# Nanobody substitutions against an EthD domain-containing protein

The target was an EthD domain-containing protein from Pseudomonadota, and the sequence used may be a single domain of it. The binder was a 116-residue nanobody (VHH). All structures and outcomes here came from computational prediction, and real binding may differ.

Target sequence: MFKMIGLLKRKPGLTHQEFKQYYESHHRVIGEKYLTGRAVKYVRRYLTGFPDIITGKTPEQPYDVVLEIWYPDKATFEKTSVELAAPEVAAEIAADEDKLFDRDKNAFFYLDEHESELTR

Starting nanobody: EVQLVESGGGLVQAGGSLRLSCAASGSFSSIFIMGWYRQAPGKQRVVVASIAFDGSTNYSNSVKGRFTISRDNAKNTVYLQMNSLKPEDTAVYYCWLKDWKRRAYWGQGTQVTVSS

Predicted structure:
């Protein structure tokens, strides 16, 4: 399994609710179009910060969503990345990202995952 | 701003060879993948070859065994060695890259013409 994450920041001027609504109703649909048959998992994890104990307010956080995309293997991830770099595909994705994200603040990673056993 | 500069195109006889170069410069995050696509007259753009950050390569079926993609990471440059050229390879060849921010960039293109 090859696991990708994105740490994503909403575009300035969007509320968290506007961001989630657009992502789930528009950008998600574009993501599904290009990931169906390629990825095995496509998850958006919307983040809620903890309130500051003194002020009662939640500080502005550096990210609003953790994106998770899993591929069966690295070869599938790389092949998908090549195919999605086709000019027409990349332009569609970028145009929609410009409506939703502060793209310069977005960061993407692949994972080296280590899991502890805690069930005893 | 990101700039891609292609070079090495031209006119060549069938069976000949050309080497394309594309140098990337400007303000971008680390390069994830670079490659070439081409557009023949009256046709849609198609991917020719690509090379990923770890050296993994991909080729279209029409060029496998004839074209070789390589990169110089220190220079942010990708190369396309084109051997055994055919008239069907006549097209404008565009360099592209995708960085780890998932931004895609394209060059202005270089003409390759293969005469019989």
């Amino acid at each position: 399994m090859f696991k990708m994450i994105g740490l994503l920041k909403r575009k300035p001027g969007l509320t968290h609710q506007e961001f989630k609504q657009y992502y789930e109703s528009h950008h998600r649909v574009i993501g599904e179009k290009y990931l169906t048959g390629r990825a095995v998992k496509y998850v958006r994890r919307y983040l809620t910060g903890f309130p500051d104990i003194i002020t009662g307010k939640t500080p502005e956080q550096p990210y609003d969503v953790v994106l998770e995309i899993w591929y069966p293997d690295k070869a599938t991830f790389e092949k998908t990345s090549v195919e999605l770099a086709a000019p027409e595909v990349a332009a569609e994705i970028a145009a929609d990202e410009d409506k939703l994200f502060d793209r310069d603040k977005n960061a993407f990673f692949y994972l080296d995952e280590h899991e502890s056993e805690l069930t005893r | 701003e990101v700039q891609l500069v292609e070079s090495g195109g031209g006119l060549v006889q069938a069976g000949g060879s050309l080497r394309l170069s594309c140098a990337a410069s400007g303000s971008f995050s680390s390069i994830f993948i670079m490659g070439w696509y081409r557009q023949a007259p009256g046709k849609q753009r198609v991917v020719v070859a690509s090379i990923a950050f770890d050296g993994s390569t991909n080729y279209s079926n029409s060029v496998k065994g004839r074209f070789t993609i390589s990169r110089d990471n220190a220079k942010n440059t990708v190369y396309l060695q084109m051997n055994s050229l055919k008239p069907e390879d006549t097209a404008v060849y565009y360099c592209w890259l995708k960085d780890w921010k998932r931004r895609a960039y394209w060059g202005q293109g270089t003409q390759v013409t293969v005469s019989s």

Numbering runs sequentially along each chain rather than following an antibody scheme. The site on the target combined a largely helical stretch (K74, F77, E78, S81, V82 and A85 to E88, plus A90), a polar segment from R103 to N106, and hydrophobic strand residues (F2, M4, F108, Y110). In the starting model, CDR1, CDR2 and the framework lay mostly along the helical stretch, while CDR3 reached the polar segment and the strands.

Each variant was built on the parent sequence, meaning the top-ranked design at that point, and compared with it.

## K98→L

K98→L in CDR3 was predicted to bind better. The lysine had only grazed target S81, L84 and A85, whereas leucine settled against S81, and binder A52 gained contact with target E78. An uncharged, hydrophobic side chain probably suited this patch, which offered lysine no acidic partner. The variant became the parent sequence.

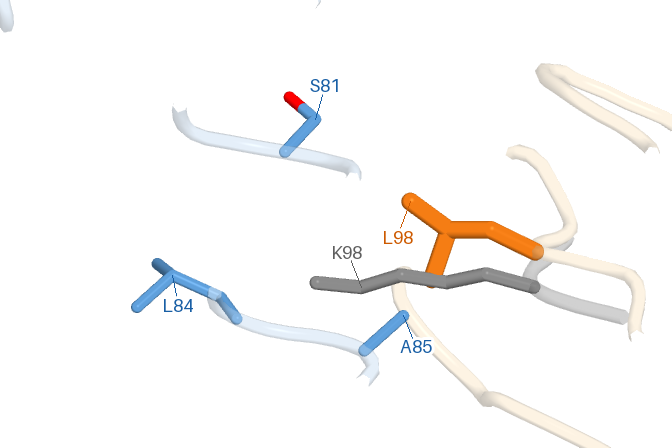
K98→L beside target S81, L84 and A85, with the old side chain in gray, the new one in orange and target residues in blue. Dashes in these pictures mark polar contacts in a single prediction; the discussion ignores those that don't recur across predictions.

## A52→L and N58→T

Together, A52→L and N58→T in CDR2 ranked worse. Leucine lay against target E78 as alanine had, and threonine approached E78 more closely than asparagine. However, binder F32 and L98 both lost target S81, which may have outweighed that closer fit. The pair was not kept.

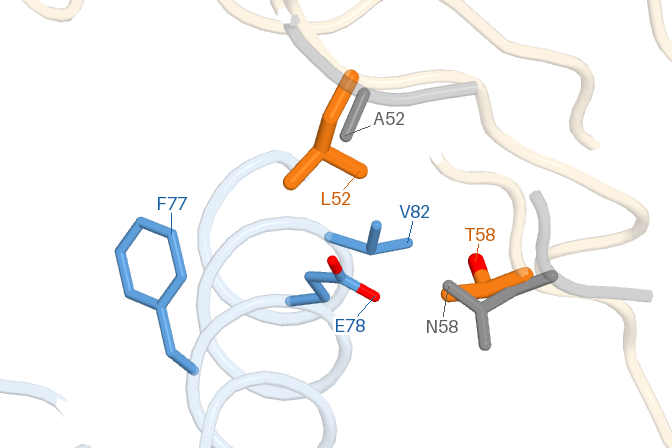
A52→L and N58→T with target F77, E78 and V82.

## K101→S

The CDR3 substitution K101→S was computed to be unfavorable. Lysine had hydrogen-bonded to the backbone of target D104 and N106, while serine merely brushed target F108, and framework W106 lost target A90. Serine was probably too short to reach those backbone groups, and K101 was retained.

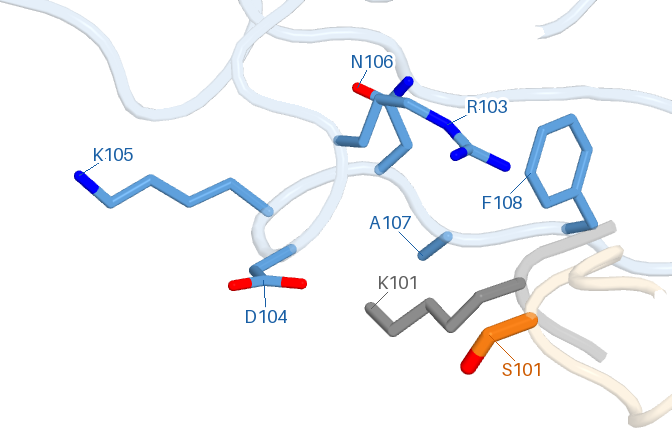
K101→S beside the target segment from R103 to F108.

## L98→P

With L98→P, the nanobody was predicted to bind worse. Proline made no consistent contact where leucine had met target S81. Binder F32 and W100 found new hydrophobic contacts, but F32 lost S81, R102 lost target F108, and binder R103 lost its salt bridge to target D104. Proline's constrained backbone may have reshaped CDR3, and leucine stayed.

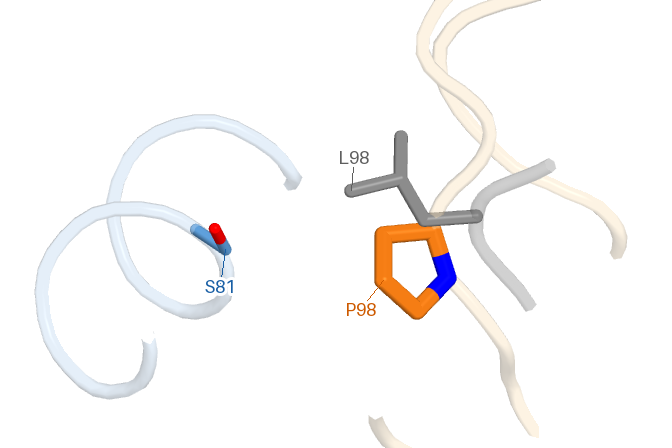
L98→P next to target S81.

## A52→L, W100→G and R102→F

Combining A52→L, W100→G and R102→F left the ranking about unchanged. In CDR3, phenylalanine added target M4 to the F108 contact that arginine had made, while glycine gave up tryptophan's contact with target Y110. L52 still met target E78. Binder F32 and L98 lost target S81 and I33 lost target V82, so gains and losses may have cancelled. The parent sequence was unchanged.

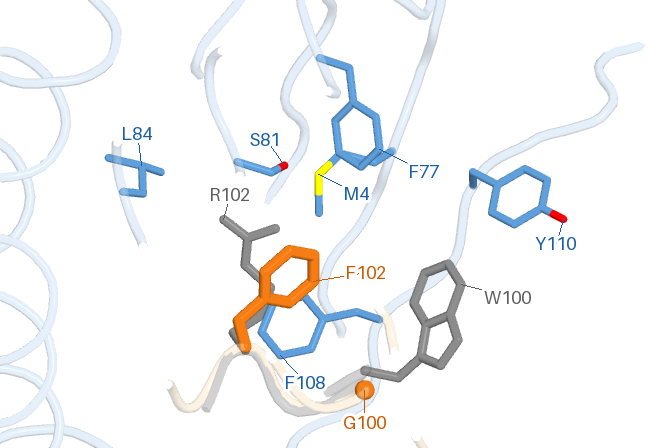
R102→F and W100→G with target M4, F77, S81, L84, F108 and Y110.

## S56→N and R102→F

S56→N with R102→F was computed to be favorable. In CDR2, asparagine hydrogen-bonded to target E78, which serine had hardly reached in the parent. F102 lay against target F77 as well as F108, plausibly a better match for these aromatic rings than a charged arginine. Binder W100 also gained F77, although W106 lost contact with target A85 and A90. Neither substitution was tested alone, and both were carried forward.

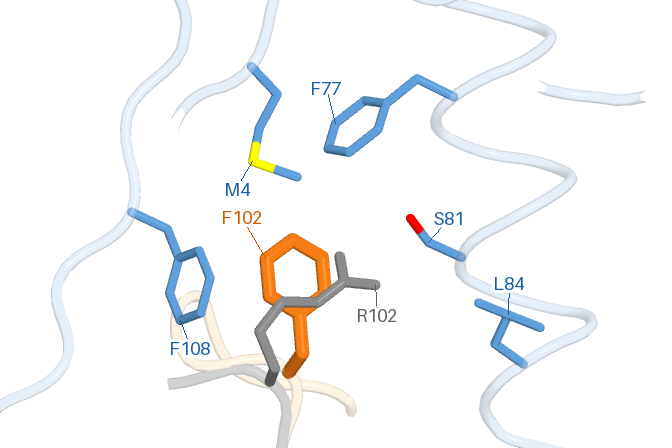
R102→F among target M4, F77, S81, L84 and F108.

## I31→V and N58→T

The variant carrying I31→V and N58→T ranked about level with its parent. Position 31 in CDR1 had no lasting target contact with either side chain. N58 had only skimmed target K79, and threonine made no stable contact. With so little interface involved, a neutral result was plausible, and neither substitution was adopted.

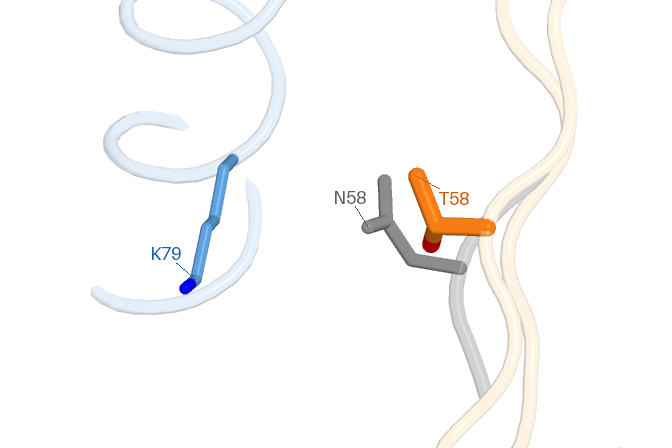
N58→T near target K79.

## F32→I and W100→G

F32→I and W100→G together were predicted to bind better. In CDR1, isoleucine kept target F77 but gave up phenylalanine's contacts with E78 and S81. Glycine lost tryptophan's contacts with target F77 and Y110, while binder F53 took up Y110 and A104 reached target A85. Removing bulk may have let the loops seat differently, though the contacts alone did not explain the gain. This became the parent sequence.

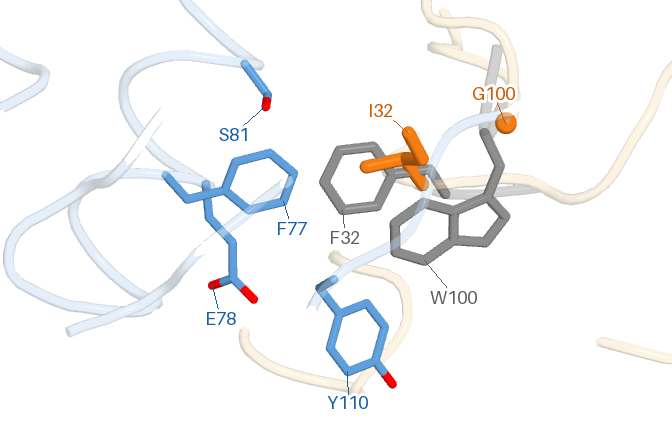
F32→I and W100→G with target F77, E78, S81 and Y110.

## F28→L, A52→L and N58→T

The combination of F28→L, A52→L and N58→T ranked better. L52 reached target K74 as well as E78, and T58 formed a hydrogen bond to E78. Binder F53 gained target F2, and D54 no longer sat close to the like charge of E78. Position 28 in CDR1 stayed off the target throughout.

The same CDR2 pair had ranked worse earlier, so its effect probably depended on the intervening substitutions or on F28→L. All three were carried forward.

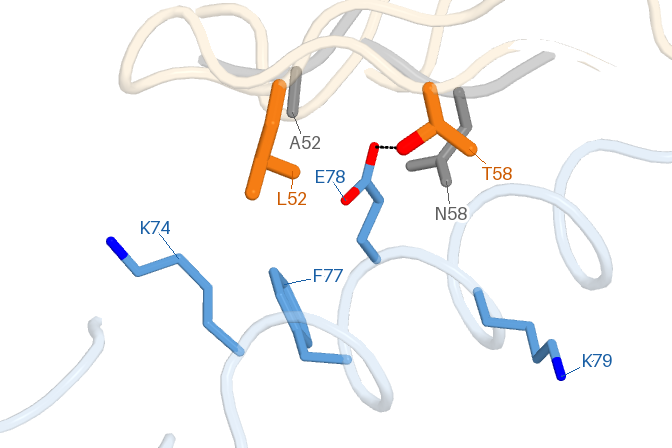
A52→L and N58→T with target K74, F77, E78 and K79.

## L98→Q, R103→K and A104→G

Changing CDR3 with L98→Q, R103→K and A104→G was computed to be unfavorable. Lysine preserved the salt bridge to target D104. Glutamine, however, only grazed target S81 where leucine had covered S81 and A85, and glycine lost alanine's contact with A85. Binder N56 and W106 also lost hydrogen bonds. Reduced nonpolar contact around A85 was a plausible cause, though not an isolated one, and the set was dropped.

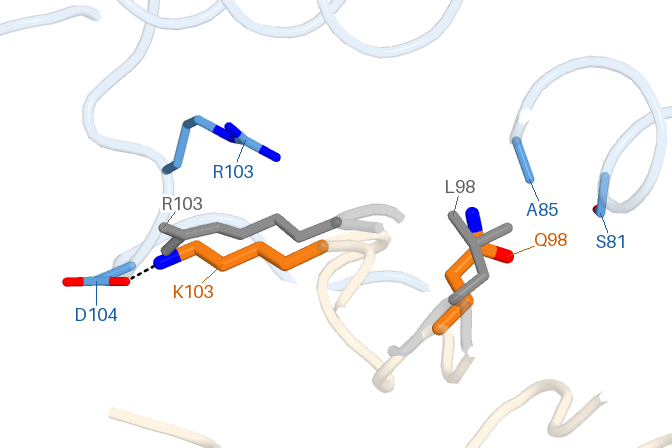
Binder R103→K and L98→Q with target S81, A85, R103 and D104.

## D54→E and L98→F

D54→E with L98→F was predicted to bind worse. In CDR2, glutamate kept the salt bridge to target K74, and phenylalanine added target L84 to leucine's contacts with S81 and A85. The hydrogen bond from binder N56 to target E78 disappeared. Either larger side chain might have strained the fit, but the contacts did not show which. The parent sequence stood.

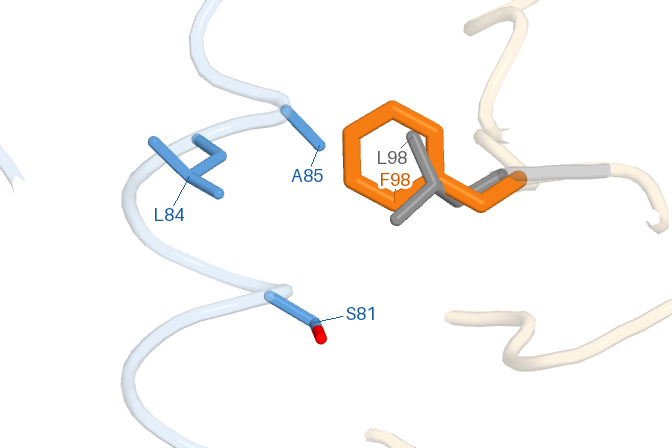
L98→F against target S81, L84 and A85.

## L52→H

On its own, L52→H ranked worse. Histidine stayed against target E78 but lost K74. Binder T58 lost its hydrogen bond to E78, D54 came near that like charge again, and I32 and L98 lost target F77 and S81, respectively. The polar ring probably fitted less well than leucine along the nonpolar stems of K74 and E78. L52 was retained.

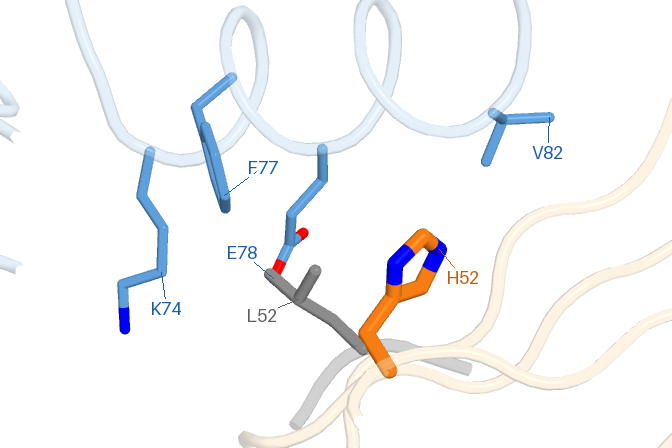
L52→H with target K74, F77, E78 and V82.

## L52→I and F102→N

Pairing L52→I with F102→N was computed to be strongly unfavorable. Isoleucine held target K74 but not E78. Asparagine kept only F108 from the target M4, F77 and F108 cluster that phenylalanine had covered, and binder I32, N56 and L98 also lost contacts. A small polar residue seemed poorly suited to that hydrophobic cluster, although isoleucine may have shared the cost. Neither was kept.

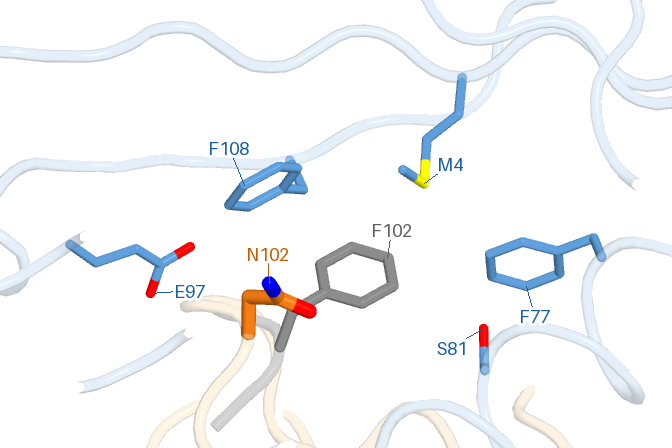
F102→N with target M4, F77, S81, E97 and F108.

## F53→L and R103→F

The nanobody with F53→L and R103→F ranked far worse. F53 in CDR2 had touched target F2, F77 and Y110, whereas leucine scarcely reached Y110. Phenylalanine at binder position 103 still lay against target R103 and removed the like-charge pairing, but could not form the salt bridge to target D104. Losing aromatic contact and a charge pair together probably explained the large drop, and both substitutions were discarded.

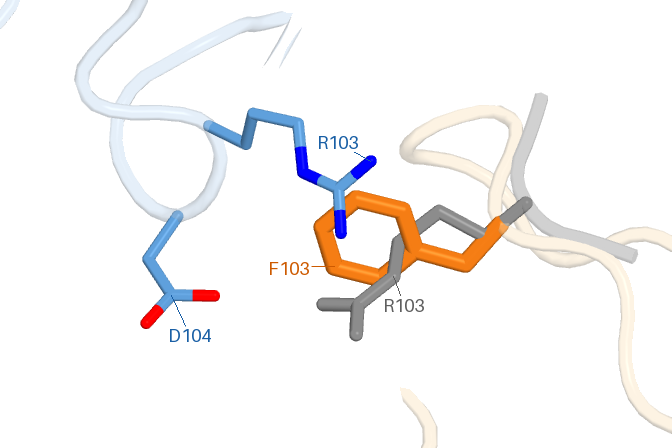
Binder R103→F beside target R103 and D104.

## L98→M

L98→M was predicted to bind about as well as the parent. Methionine kept target S81 and A85 and added L84, with no changes elsewhere. The position appeared to accept either flexible aliphatic side chain, and the extra contact brought no clear benefit. Leucine stayed.

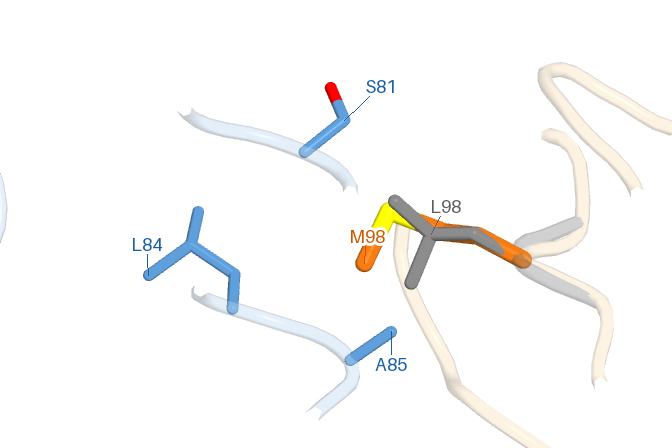
L98→M against target S81, L84 and A85.

## L52→Y, F102→L and R103→Q

Taken together, L52→Y, F102→L and R103→Q were computed to be unfavorable. Tyrosine kept target K74 and hydrogen-bonded to E78, but L102 lost target M4 and F77, and Q103 had no stable contact in place of the salt bridge to target D104. The nanobody also moved on the target, with framework R45 and V47 losing target P87 and V82. That movement made individual effects hard to separate, and the variant was set aside.

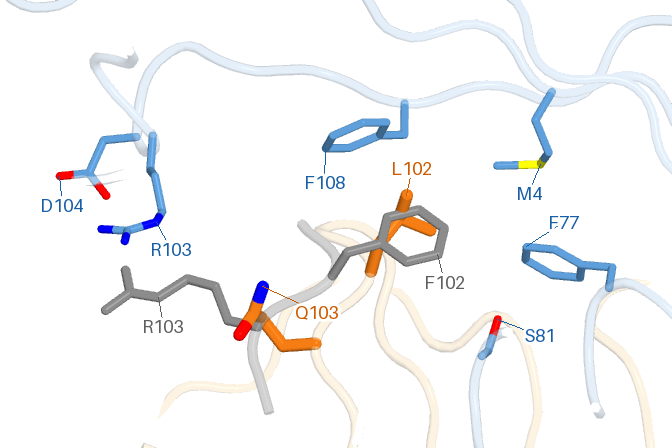
Binder F102→L and R103→Q with target M4, F77, S81, R103, D104 and F108.

## S50→R, L52→I and R103→N

With S50→R, L52→I and R103→N, predicted binding was far worse. In CDR2, arginine replaced serine's hydrogen bond to target E78 with a salt bridge, and I52 kept target K74 and E78. Binder N103 hydrogen-bonded to target R103 but gave up the salt bridge to D104. Binder I32, N56 and L98 lost contacts too, suggesting that arginine's bulk or isoleucine's branching disturbed the fit along the helix. None was adopted.

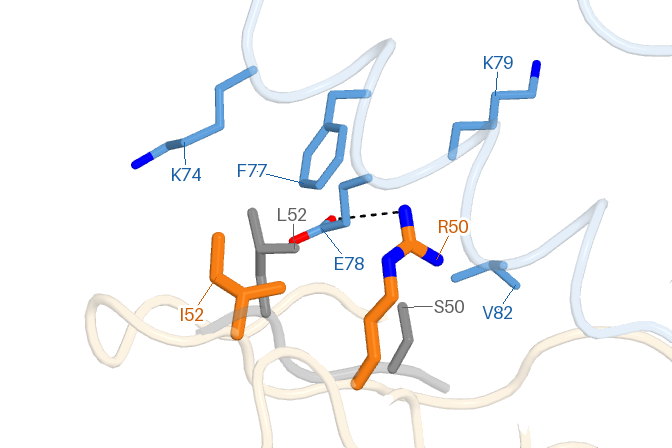
L52→I and S50→R with target K74, F77, E78, K79 and V82.

## The resulting design

The best design overall came from the variant that added F28→L, A52→L and N58→T, and it also carried F32→I, S56→N, K98→L, W100→G and R102→F. It ranked far better than the starting nanobody, and its interface was predicted with confidence.

Final nanobody: EVQLVESGGGLVQAGGSLRLSCAASGSLSSIIIMGWYRQAPGKQRVVVASILFDGNTTYSNSVKGRFTISRDNAKNTVYLQMNSLKPEDTAVYYCWLLDGKFRAYWGQGTQVTVSS

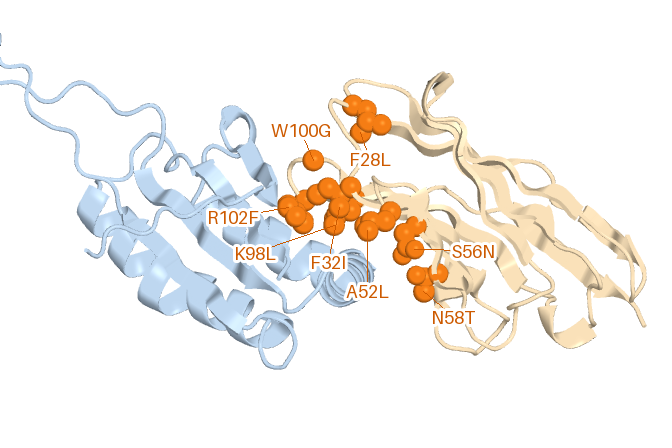
The final complex, with the target in pale blue, the binder in pale orange and side chains that differ from the start as orange spheres.

## What the predictions favored at this site

On the target's hydrophobic residues, the predictions favored aromatic side chains: binder F102 against M4, F77 and F108, and binder F53 against F2, F77 and Y110. Variants that replaced either ranked worse, though always with other substitutions present. Neighboring positions did not need bulk, since I32 and G100 were favorable as a pair.

Along the helix, binder position 98 suited leucine or methionine over target S81 and A85, and L52 suited target K74 and E78. Small polar side chains at binder S50, N56 and T58 hydrogen-bonded to E78, while D54 paired with K74. Binder V47, W96, A104 and W106 covered the target from V82 to A90, and R45 formed a salt bridge with target E88.

At the polar segment, the predictions favored long, positively charged side chains, with binder K101 reaching the backbone of target D104 and N106, and binder R103 pairing with D104.

The clearest things to avoid were proline or lysine at binder position 98, histidine at 52 and serine at 101. Variants that removed the charge at binder 103 or placed isoleucine at 52 also ranked worse, but only combinations were tested. New contacts gave no predicted advantage when they came with losses at target F77, E78 or S81, unless, as with I32 and G100, the rest of the interface apparently compensated.